Antibody variants against nucleoid-associated protein GXZ93_06075

The target is nucleoid-associated protein GXZ93_06075 from Actinomycetota.

Target sequence: MGFNYGDLMKQAKAMQRQLDKIREEIKGMVFEASSGGGAVKVKVDGEQVVREVKIEKEVIDSDDIEMLEDLVLVAINDAINKSKEEYKAKMSSITGGINMPGMF

Starting antibody Fv, with each chain numbered sequentially: VH: QVQLVQSGAEVKKPGASVKVSCKGSGYTRRPLSLHWVRQAPGQRLEWIGEIRLFRLTARYNQKFKGRVTLTVDISASTAYMELSSLRSEDTAVYYCARLDVDLLTLAIWGQGTLVTVSS VL: DVVMTQSPLSLPVTPGEPASISCRSSQSLVNSNGKNSLNWYLQKPGQSPQLLIYGASNRASGVPDRFSGSGSGTDFTLKISRVEAEDVGVYYCMQNVQKPWTFGQGTKVEIK

Here is the predicted structure of the unmutated complex.
Amino acid sequence: MGFNYGDLMKQAKAMQRQLDKIREEIKGMVFEASSGGGAVKVKVDGEQVVREVKIEKEVIDSDDIEMLEDLVLVAINDAINKSKEEYKAKMSSITGGINMPGMF
Amino acid sequence: QVQLVQSGAEVKKPGASVKVSCKGSGYTRRPLSLHWVRQAPGQRLEWIGEIRLFRLTARYNQKFKGRVTLTVDISASTAYMELSSLRSEDTAVYYCARLDVDLLTLAIWGQGTLVTVSS
Amino acid sequence: DVVMTQSPLSLPVTPGEPASISCRSSQSLVNSNGKNSLNWYLQKPGQSPQLLIYGASNRASGVPDRFSGSGSGTDFTLKISRVEAEDVGVYYCMQNVQKPWTFGQGTKVEIK
């Protein structure tokens, strides 16, 4: 084939720079989700770190704390899924839909 | 479109067991819990119990203590209610219903499963 | 168990007229968070229950505005401002403040 080693390395470095740029872009993004009709709100960043959990007093029921815990779990999982879907979408736009082992 | 589709009608003899399935579809996120409610002919609705889907734990109406078991197969999106030691008074339509995470009550109901217990 | 008592148990109505259904509970349905855990369902003939009202006064999605809920504590009311033929069926109140969750006896609404 007509490619020499130097050209292949140049393409690999260019792709790595694009991936690093996407990682930095996603790192600064915030994903929000809620449950309990908005009484539980969660913010997660692009690295799936939970940044904020806000709970309105109106959802707190001392006789069923398990329900509150479940509402928080729903909101957190929803926000994390939004972050994962955005990462997947950005990676697909660069790789043309090709999965890259070890990147997930 | 969130839907709950239940298994078909069953005829059982006293002392037998029945297992009713409830398959969910159209979910955008996992429901918090699935509940079971029954209605004997001409009678009010009666809450049987619930299964919490994140905890995989069940709570039961004491009236059914020891006779009902609620389980779930998360991968198949299917919940099950098994009622044992059947009696004629267990003849009823059995419904599954999901707790709406925002309304905090039973908003989506299955079509119901008639269980008839006769000798 | 929280006992739920509906009245009337049978309510024949003429289309276009208002209807009112009462539900009383044996103890307060106010959660520790101050909200009333009282819900209204309609079971049309041959169908499963459908949610009408949650939290005593909030209409579920798709429920016509002729349906309204009110009340607090132990006394609740469902009103239909103008009954239509499609409103026939059995109406149930349900409390979800304390397990086991319990339903009223039902109010059968029918066209006379």
């Amino acid at each position: 084939m007509g490619f020499n080693y130097g050209d292949l390395m140049k393409q690999a470095k260019a792709m790595q720079r694009q991936l690093d740029k996407i990682r930095e872009e996603i790192k600064g993004m915030v994903f929000e989700a809620s449950s309990g009709g908005g009484a539980v709100k969660v913010k997660v960043d692009g690295e799936q770190v939970v940044r904020e959990v806000k709970i309105e007093k109106e959802v707190i029921d001392s006789d069923d704390i398990e329900m509150l815990e479940d509402l928080v779990l729903v909101a957190i999982n929803d926000a994390i899924n939004k972050s994962k879907e955005e990462y997947k979408a950005k990676m697909s736009s660069i790789t043309g839909g090709i999965n890259m082992p070890g990147m997930f | 479109q969130v839907q709950l589709v239940q298994s078909g009608a069953e005829v059982k003899k006293p002392g037998a067991s029945v297992k009713v399935s409830c398959k969910g579809s159209g979910y955008t996120r996992r429901p918090l819990s699935l509940h079971w409610v029954r209605q004997a002919p001409g009678q009010r609705l009666e809450w049987i119990g619930e299964i919490r889907l994140f905890r995989l734990t069940a709570r039961y109406n004491q009236k059914f203590k020891g006779r009902v078991t609620l389980t779930v197969d998360i991968s198949a999106s299917t919940a099950y209610m098994e009622l044992s030691s059947l009696r004629s008074e267990d003849t009823a339509v059995y419904y599954c219903a999901r707790l709406d995470v925002d309304l905090l009550t039973l908003a989506i109901w299955g079509q119901g499963t008639l269980v008839t217990v006769s000798s | 168990d929280v006992v739920m008592t509906q009245s009337p148990l049978s309510l024949p109505v003429t289309p276009g007229e208002p209807a009112s259904i009462s539900c009383r509970s044996s103890q307060s349905l106010v959660n520790s968070n101050g909200k009333n855990s009282l819900n209204w369902y309609l079971q049309k003939p041959g169908q499963s229950p459908q949610l009408l009202i949650y939290g005593a006064s909030n209409r579920a999605s798709g429920v016509p505005d002729r349906f309204s809920g009110s009340g607090s504590g132990t006394d609740f009311t469902l009103k239909i401002s103008r009954v239509e033929a499609e409103d026939v069926g059995v109406y149930y109140c349900m409390q979800n403040v304390q397990k086991p969750w319990t339903f009223g006896q039902g109010t059968k609404v029918e066209i006379k």

All structures and effects on binding here are computed rather than measured, with each outcome reflecting how a structure prediction model rates the interface.

Trial 1. We begin with heavy-chain D102L and light-chain S32G, and predicted binding is much weaker. In the starting design, heavy-chain D102 in CDR-H3 hydrogen-bonds to the backbone of target G36 and G37, while light-chain S32 in CDR-L1 bonds to target D61 and S62. Neither replacement has a side chain capable of such bonds, so either could be responsible. The start remains our working design.

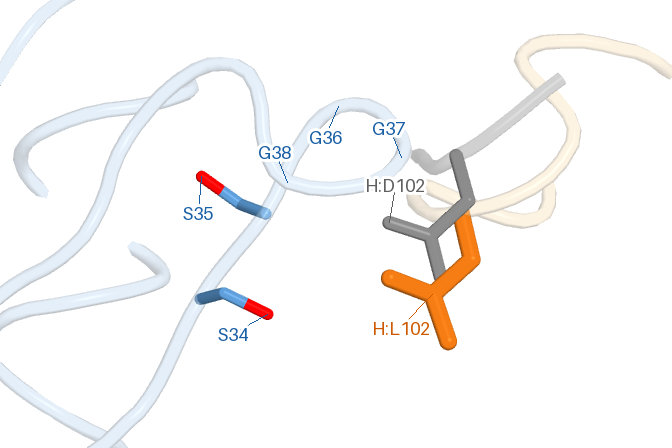
Heavy-chain D102L beside target G36 and G37, with the old side chain gray, the new one orange and target residues blue. Throughout, dashed lines are the polar contacts of just the one model drawn; the description keeps to bonds found in a majority of the models.

Trial 2. Heavy-chain D102E alone is predicted to be deleterious. Glutamate keeps the charge but is one methylene longer, and the model cannot place this variant reliably. The target's glycine loop probably needs the carboxylate at aspartate's shorter reach.

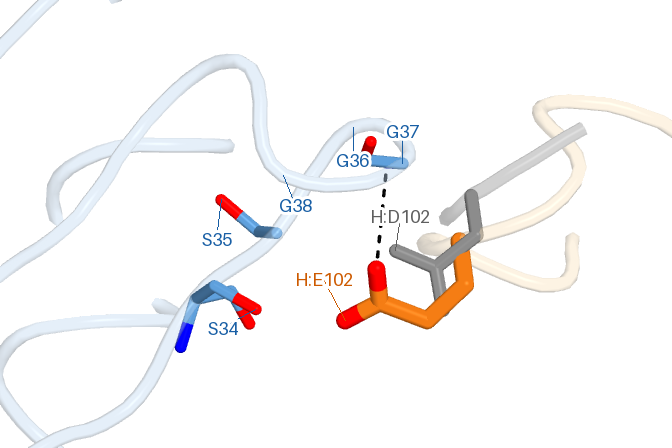
Heavy-chain D102E next to target residues S34 to G38.

Trial 3. With heavy-chain R30Y/R52L, predicted affinity falls. Heavy-chain R30 has no lasting contact to lose, but R52 in CDR-H2 forms salt bridges with target D64 and D70. Putting leucine against those acids is the likelier cause, although the mutations are not separated and the new geometry is uncertain.

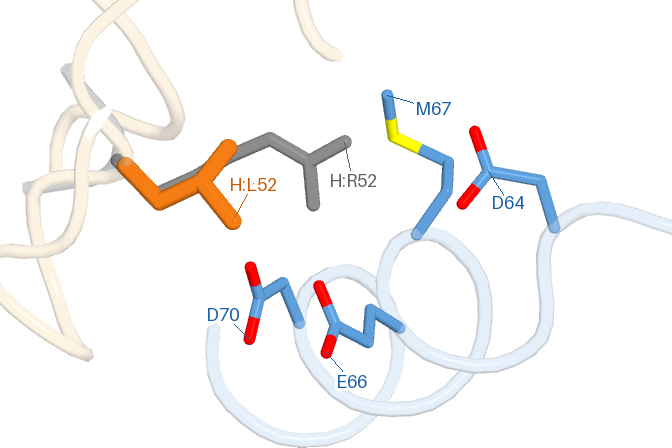
Heavy-chain R52L with target D64, E66, M67 and D70.

Trial 4. Heavy-chain R55K/R59G with light-chain N33E is far inferior by the score. In the working design, heavy-chain R55 pairs with E69 and D70 on the target's helix, and heavy-chain R59 with target E66. Light-chain N33 bonds to the backbone of target E58. Lysine changes the reach, glycine removes a charge, and glutamate puts an acid beside an acid; any of these may contribute.

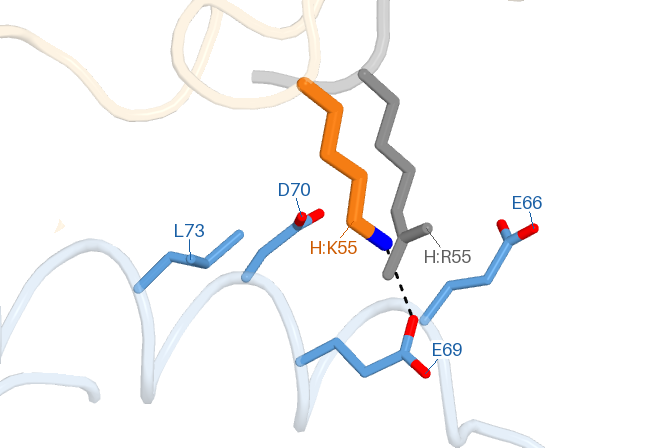
Heavy-chain R55K near target E66, E69, D70 and L73.

Trial 5. Heavy-chain R29S/V101A with light-chain N31R is predicted to be neutral. Serine at heavy-chain 29, in CDR-H1, gives up arginine's contacts with target S34 and V74 and only grazes its former salt-bridge partner, D78. Heavy-chain A101 keeps the backbone bond to target G36 but loses touch with V74. Meanwhile, light-chain R31 gains salt bridges to target D61 and D64. Gains and losses may cancel, and the mutations are not kept.

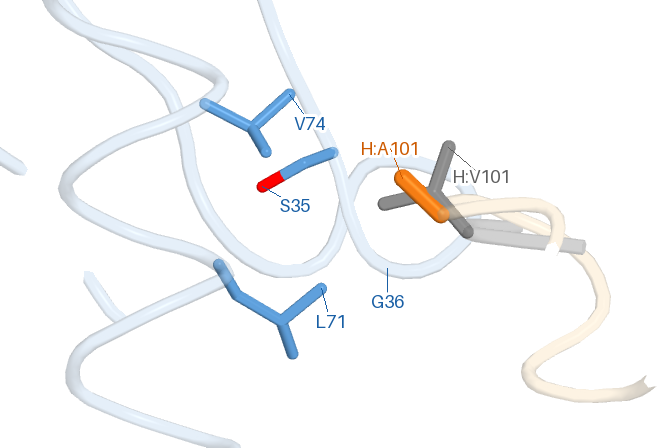
Heavy-chain V101A among target S35, G36, L71 and V74.

Trial 6. Heavy-chain R52Y/R55G is predicted to destabilize the complex greatly. These arginines between them engage target D64, E69 and D70, and neither tyrosine nor glycine offers a compensating charge. No dependable binding mode emerges, which suggests that this acidic patch needs positive partners.

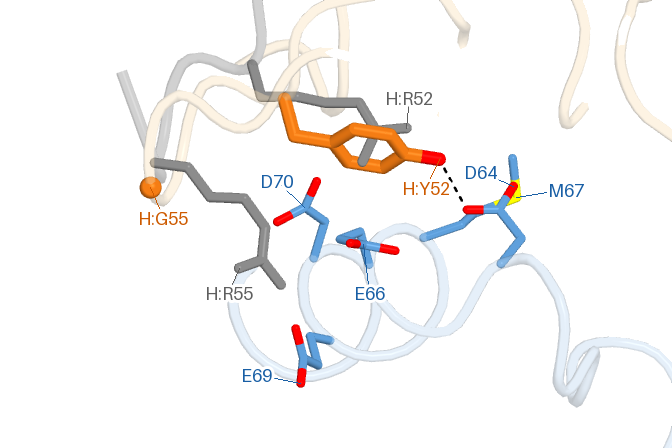
Heavy-chain R52Y/R55G with target D64, E66, E69 and D70.

Trial 7. For heavy-chain R29K/L32Q with light-chain S32E, predicted binding is weaker. Heavy-chain L32 rests against target D70, L71 and V74, a partly hydrophobic surface that may suit polar glutamine poorly. The light-chain glutamate could also repel target D61, which the serine hydrogen-bonds. Without a trustworthy structure, both explanations stay tentative.

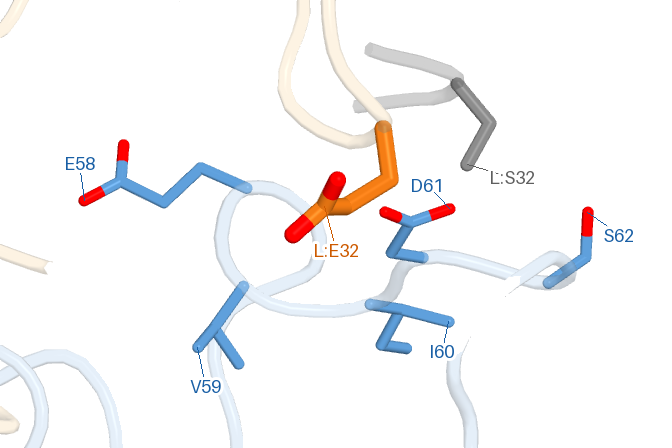
Light-chain S32E, overlaid on the earlier design's pose, near target D61 and S62.

Trial 8. Heavy-chain R55A/R59D is inferior by the score. Alanine cannot maintain the salt bridges to target E69 and D70, and aspartate reverses the charge facing target E66. The placement is uncertain, but the result again points to a need for positive charge in CDR-H2.

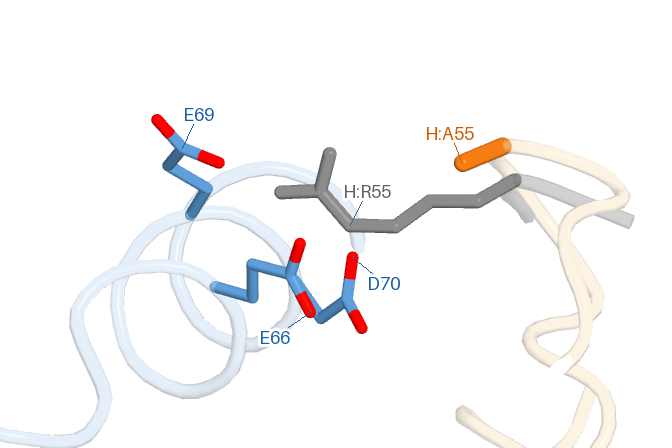
Heavy-chain R55A beside target E66, E69 and D70.

Trial 9. With heavy-chain L32P, predicted affinity rises. Proline still lies against target D70 and V74 but leaves L71, which heavy-chain V101 now contacts. Heavy-chain R52 adds a salt bridge to target E66, and light-chain S32 adds a hydrogen bond to target S62. The compact, rigid ring may let the neighbouring loops settle more closely. This becomes the working design.

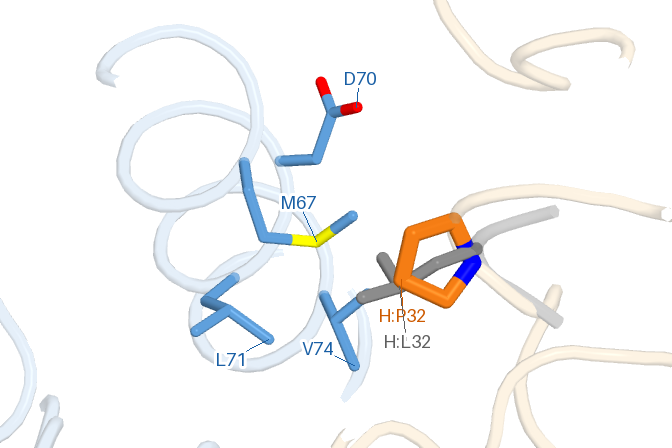
Heavy-chain L32P with target M67, D70, L71 and V74.

Trial 10. Heavy-chain R29Y/R55Y with light-chain S32R is predicted to be deleterious. Heavy-chain Y29 loses its hold on the target, and Y55 trades salt bridges for packing against target E69 and L73. Light-chain R32 bonds to target S62 but no longer to D61. The antibody also shifts, giving heavy-chain R52 a salt bridge to target E69 but bringing heavy-chain E50 near target E66. A poorer overall charge match is a plausible cause.

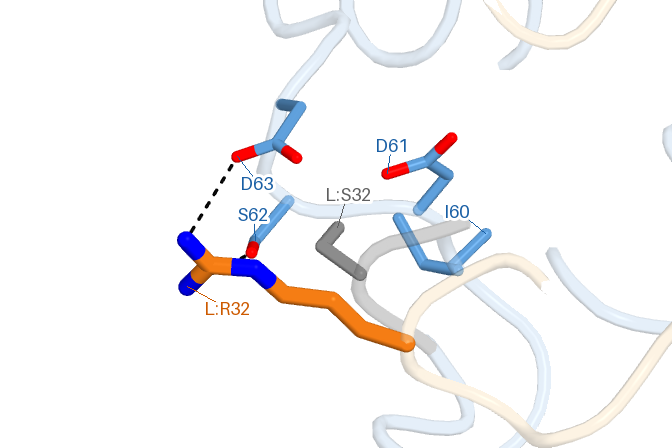
Light-chain S32R beside target residues I60 to D63.

Trial 11. Heavy-chain R29P leaves predicted binding about the same. The arginine bonds to the backbone of target S34 and lies along V74 and D78, whereas proline merely brushes D78. Heavy-chain D102 also loses its bond to target G36. The contacts do not explain why this costs so little, and the working design is unchanged.

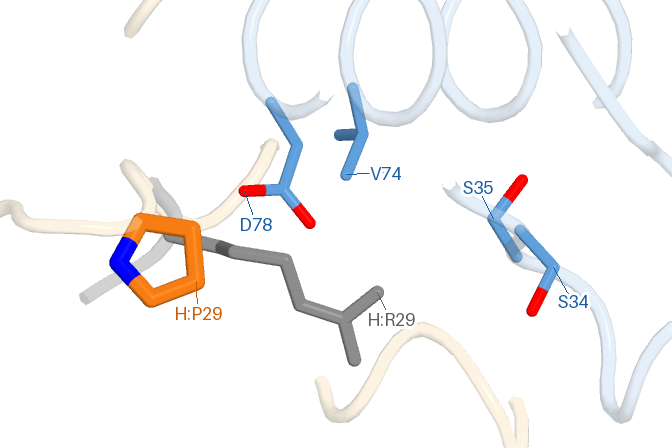
Heavy-chain R29P with target S34, S35, V74 and D78.

Trial 12. With heavy-chain R29L/P32K/R55N, predicted affinity falls sharply. Lysine brings a charge to the position beside hydrophobic target V74, and asparagine cannot form salt bridges with target E69 and D70. Since heavy-chain 29 tolerates proline, these are likelier causes than the leucine, though no reliable structure confirms it.

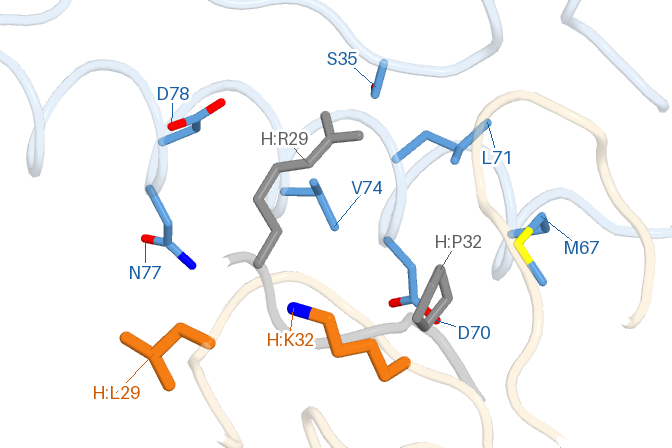
Heavy-chain R29L/P32K, overlaid on the earlier design's pose, near target D70, L71, V74 and D78.

Trial 13. Heavy-chain V101F/L104M is predicted to destabilize the complex. Both CDR-H3 positions still touch target L71; phenylalanine now reaches target D70 instead of S35, and methionine adds target G36 and M67. However, light-chain S32 loses its bonds to target S62, and light-chain K35 parts from target E58. Extra bulk in CDR-H3 may push CDR-L1 away.

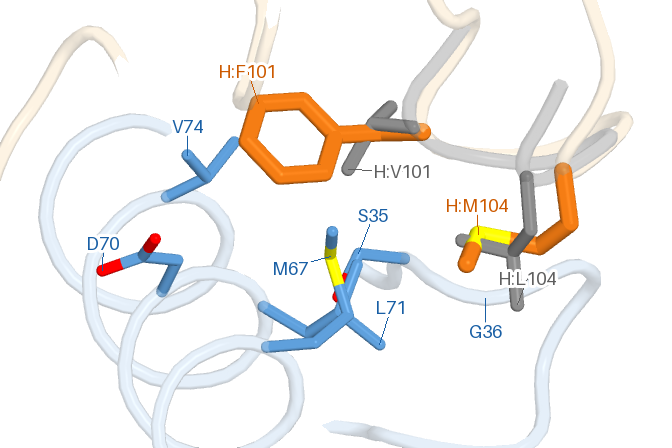
Heavy-chain V101F/L104M among target G36, M67, D70, L71 and V74.

Trial 14. Heavy-chain R29K/V101A is superior by the score. Lysine preserves arginine's contacts with target S34, V74 and D78. Alanine gives up target S35 and L71 but retains V74 and the backbone bond to G36, while heavy-chain R52 gains packing against target E66. A smaller side chain may ease the fit, but neither mutation is tested alone. Both join the working design.

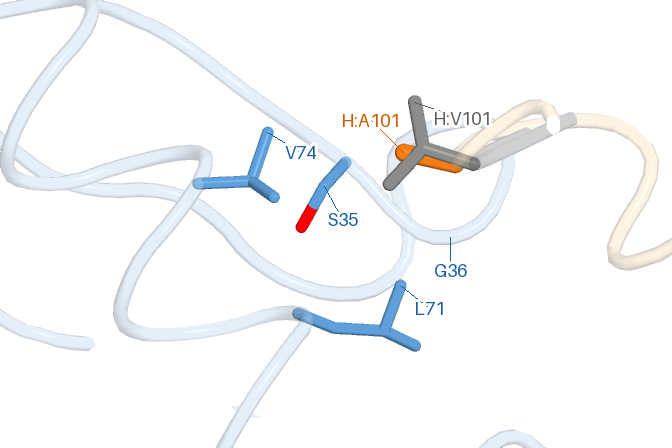
Heavy-chain V101A beside target S35, G36, L71 and V74.

Trial 15. Heavy-chain R30Y/L99A/D102N is predicted to be strongly deleterious. Heavy-chain R30 only skims target V74, but L99 sits against target M67, and D102 holds the target's glycine loop. Alanine removes hydrophobic surface, and neutral asparagine should accept backbone hydrogen bonds less strongly than aspartate. The model finds no convincing arrangement, and we cannot apportion the loss.

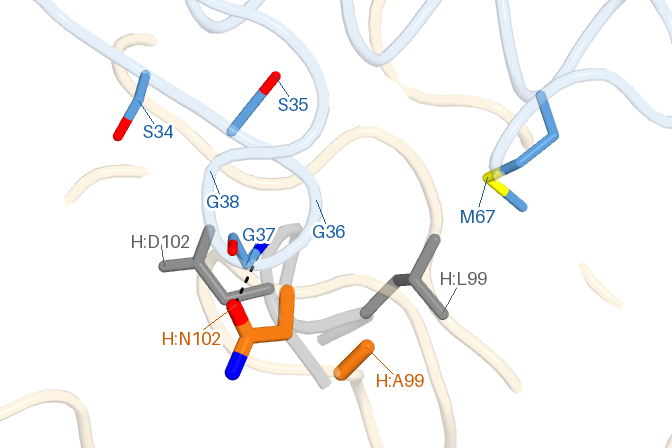
Heavy-chain L99A/D102N with target G36, G37 and M67.

Trial 16. Heavy-chain T28A/K29R with light-chain N31R is predicted to be beneficial. Heavy-chain A28 drops a marginal contact with target D78, and the restored R29 makes the same contacts as lysine. Light-chain N31 simply rests against target D61, whereas arginine forms salt bridges with D61 and D64. That pairing may outweigh heavy-chain R52 losing its bridge to target D70 and its packing against E66, although N31R is never isolated. All three mutations are carried forward.

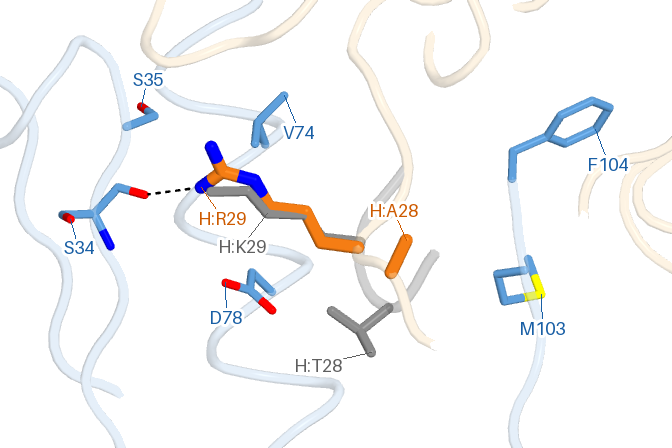
Heavy-chain T28A/K29R near target S34, S35, V74 and D78.

Trial 17. With heavy-chain P32K/R55G/R98P, predicted binding is far weaker. Lysine again replaces the proline touching target V74, and glycine removes the side chain paired with target E69 and D70. Heavy-chain R98 makes no consistent target contact, but proline there could distort the base of CDR-H3. The structure is too uncertain to choose among these, and the working design stands.

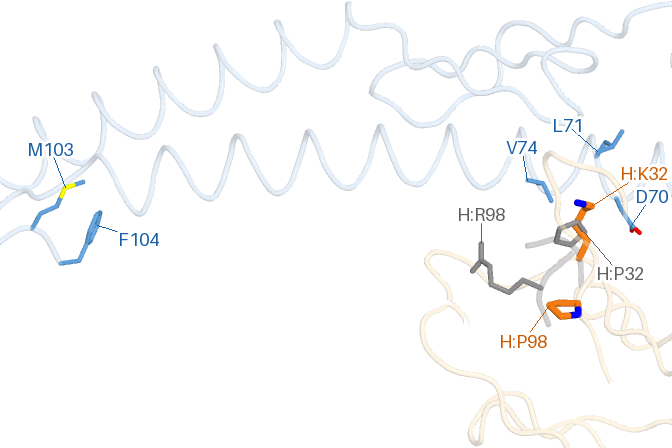
Heavy-chain P32K/R98P with target D70, L71 and V74.

The best design overall comes from trial 16. It differs from the start by heavy-chain T28A/L32P/V101A and light-chain N31R, its predicted binding is much stronger, and its interface is modelled with confidence.

Final sequence: VH: QVQLVQSGAEVKKPGASVKVSCKGSGYARRPPSLHWVRQAPGQRLEWIGEIRLFRLTARYNQKFKGRVTLTVDISASTAYMELSSLRSEDTAVYYCARLDADLLTLAIWGQGTLVTVSS VL: DVVMTQSPLSLPVTPGEPASISCRSSQSLVRSNGKNSLNWYLQKPGQSPQLLIYGASNRASGVPDRFSGSGSGTDFTLKISRVEAEDVGVYYCMQNVQKPWTFGQGTKVEIK

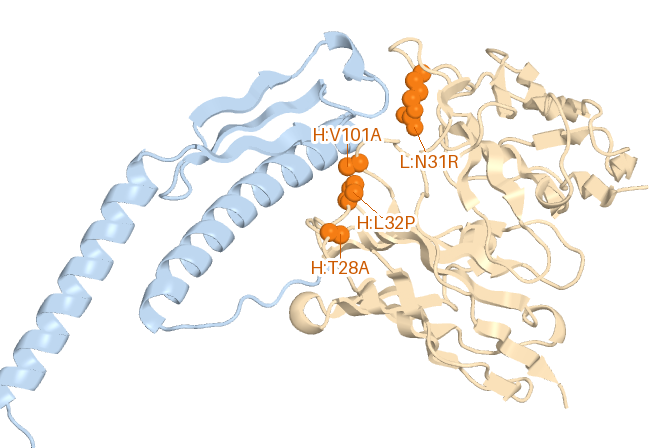
The whole final complex, with the target pale blue, the antibody pale orange and side chains that differ from the start as orange spheres.

So what does this target want from a binder? The predictions favor positive charge along its acidic stretch: arginines at heavy-chain 52, 55 and 59 facing target E66, E69 and D70, and at light-chain 31 facing target D61 and D64. For the target's glycine loop, they favor aspartate at heavy-chain 102, even over glutamate. Small polar side chains, light-chain S32 and N33, supply hydrogen bonds to target E58, D61 and S62.

Against target M67, L71 and V74, the favored design keeps hydrophobic heavy-chain F54, L99 and L104, with compact proline and alanine at heavy-chain 32 and 101. Heavy-chain 29 appears more forgiving. Although much of the evidence comes from combined mutations, the predictions argue against stripping positive charge from CDR-H2, adding acids to CDR-L1, putting polar or charged residues at heavy-chain 32, and crowding heavy-chain 101 and 104 with longer side chains.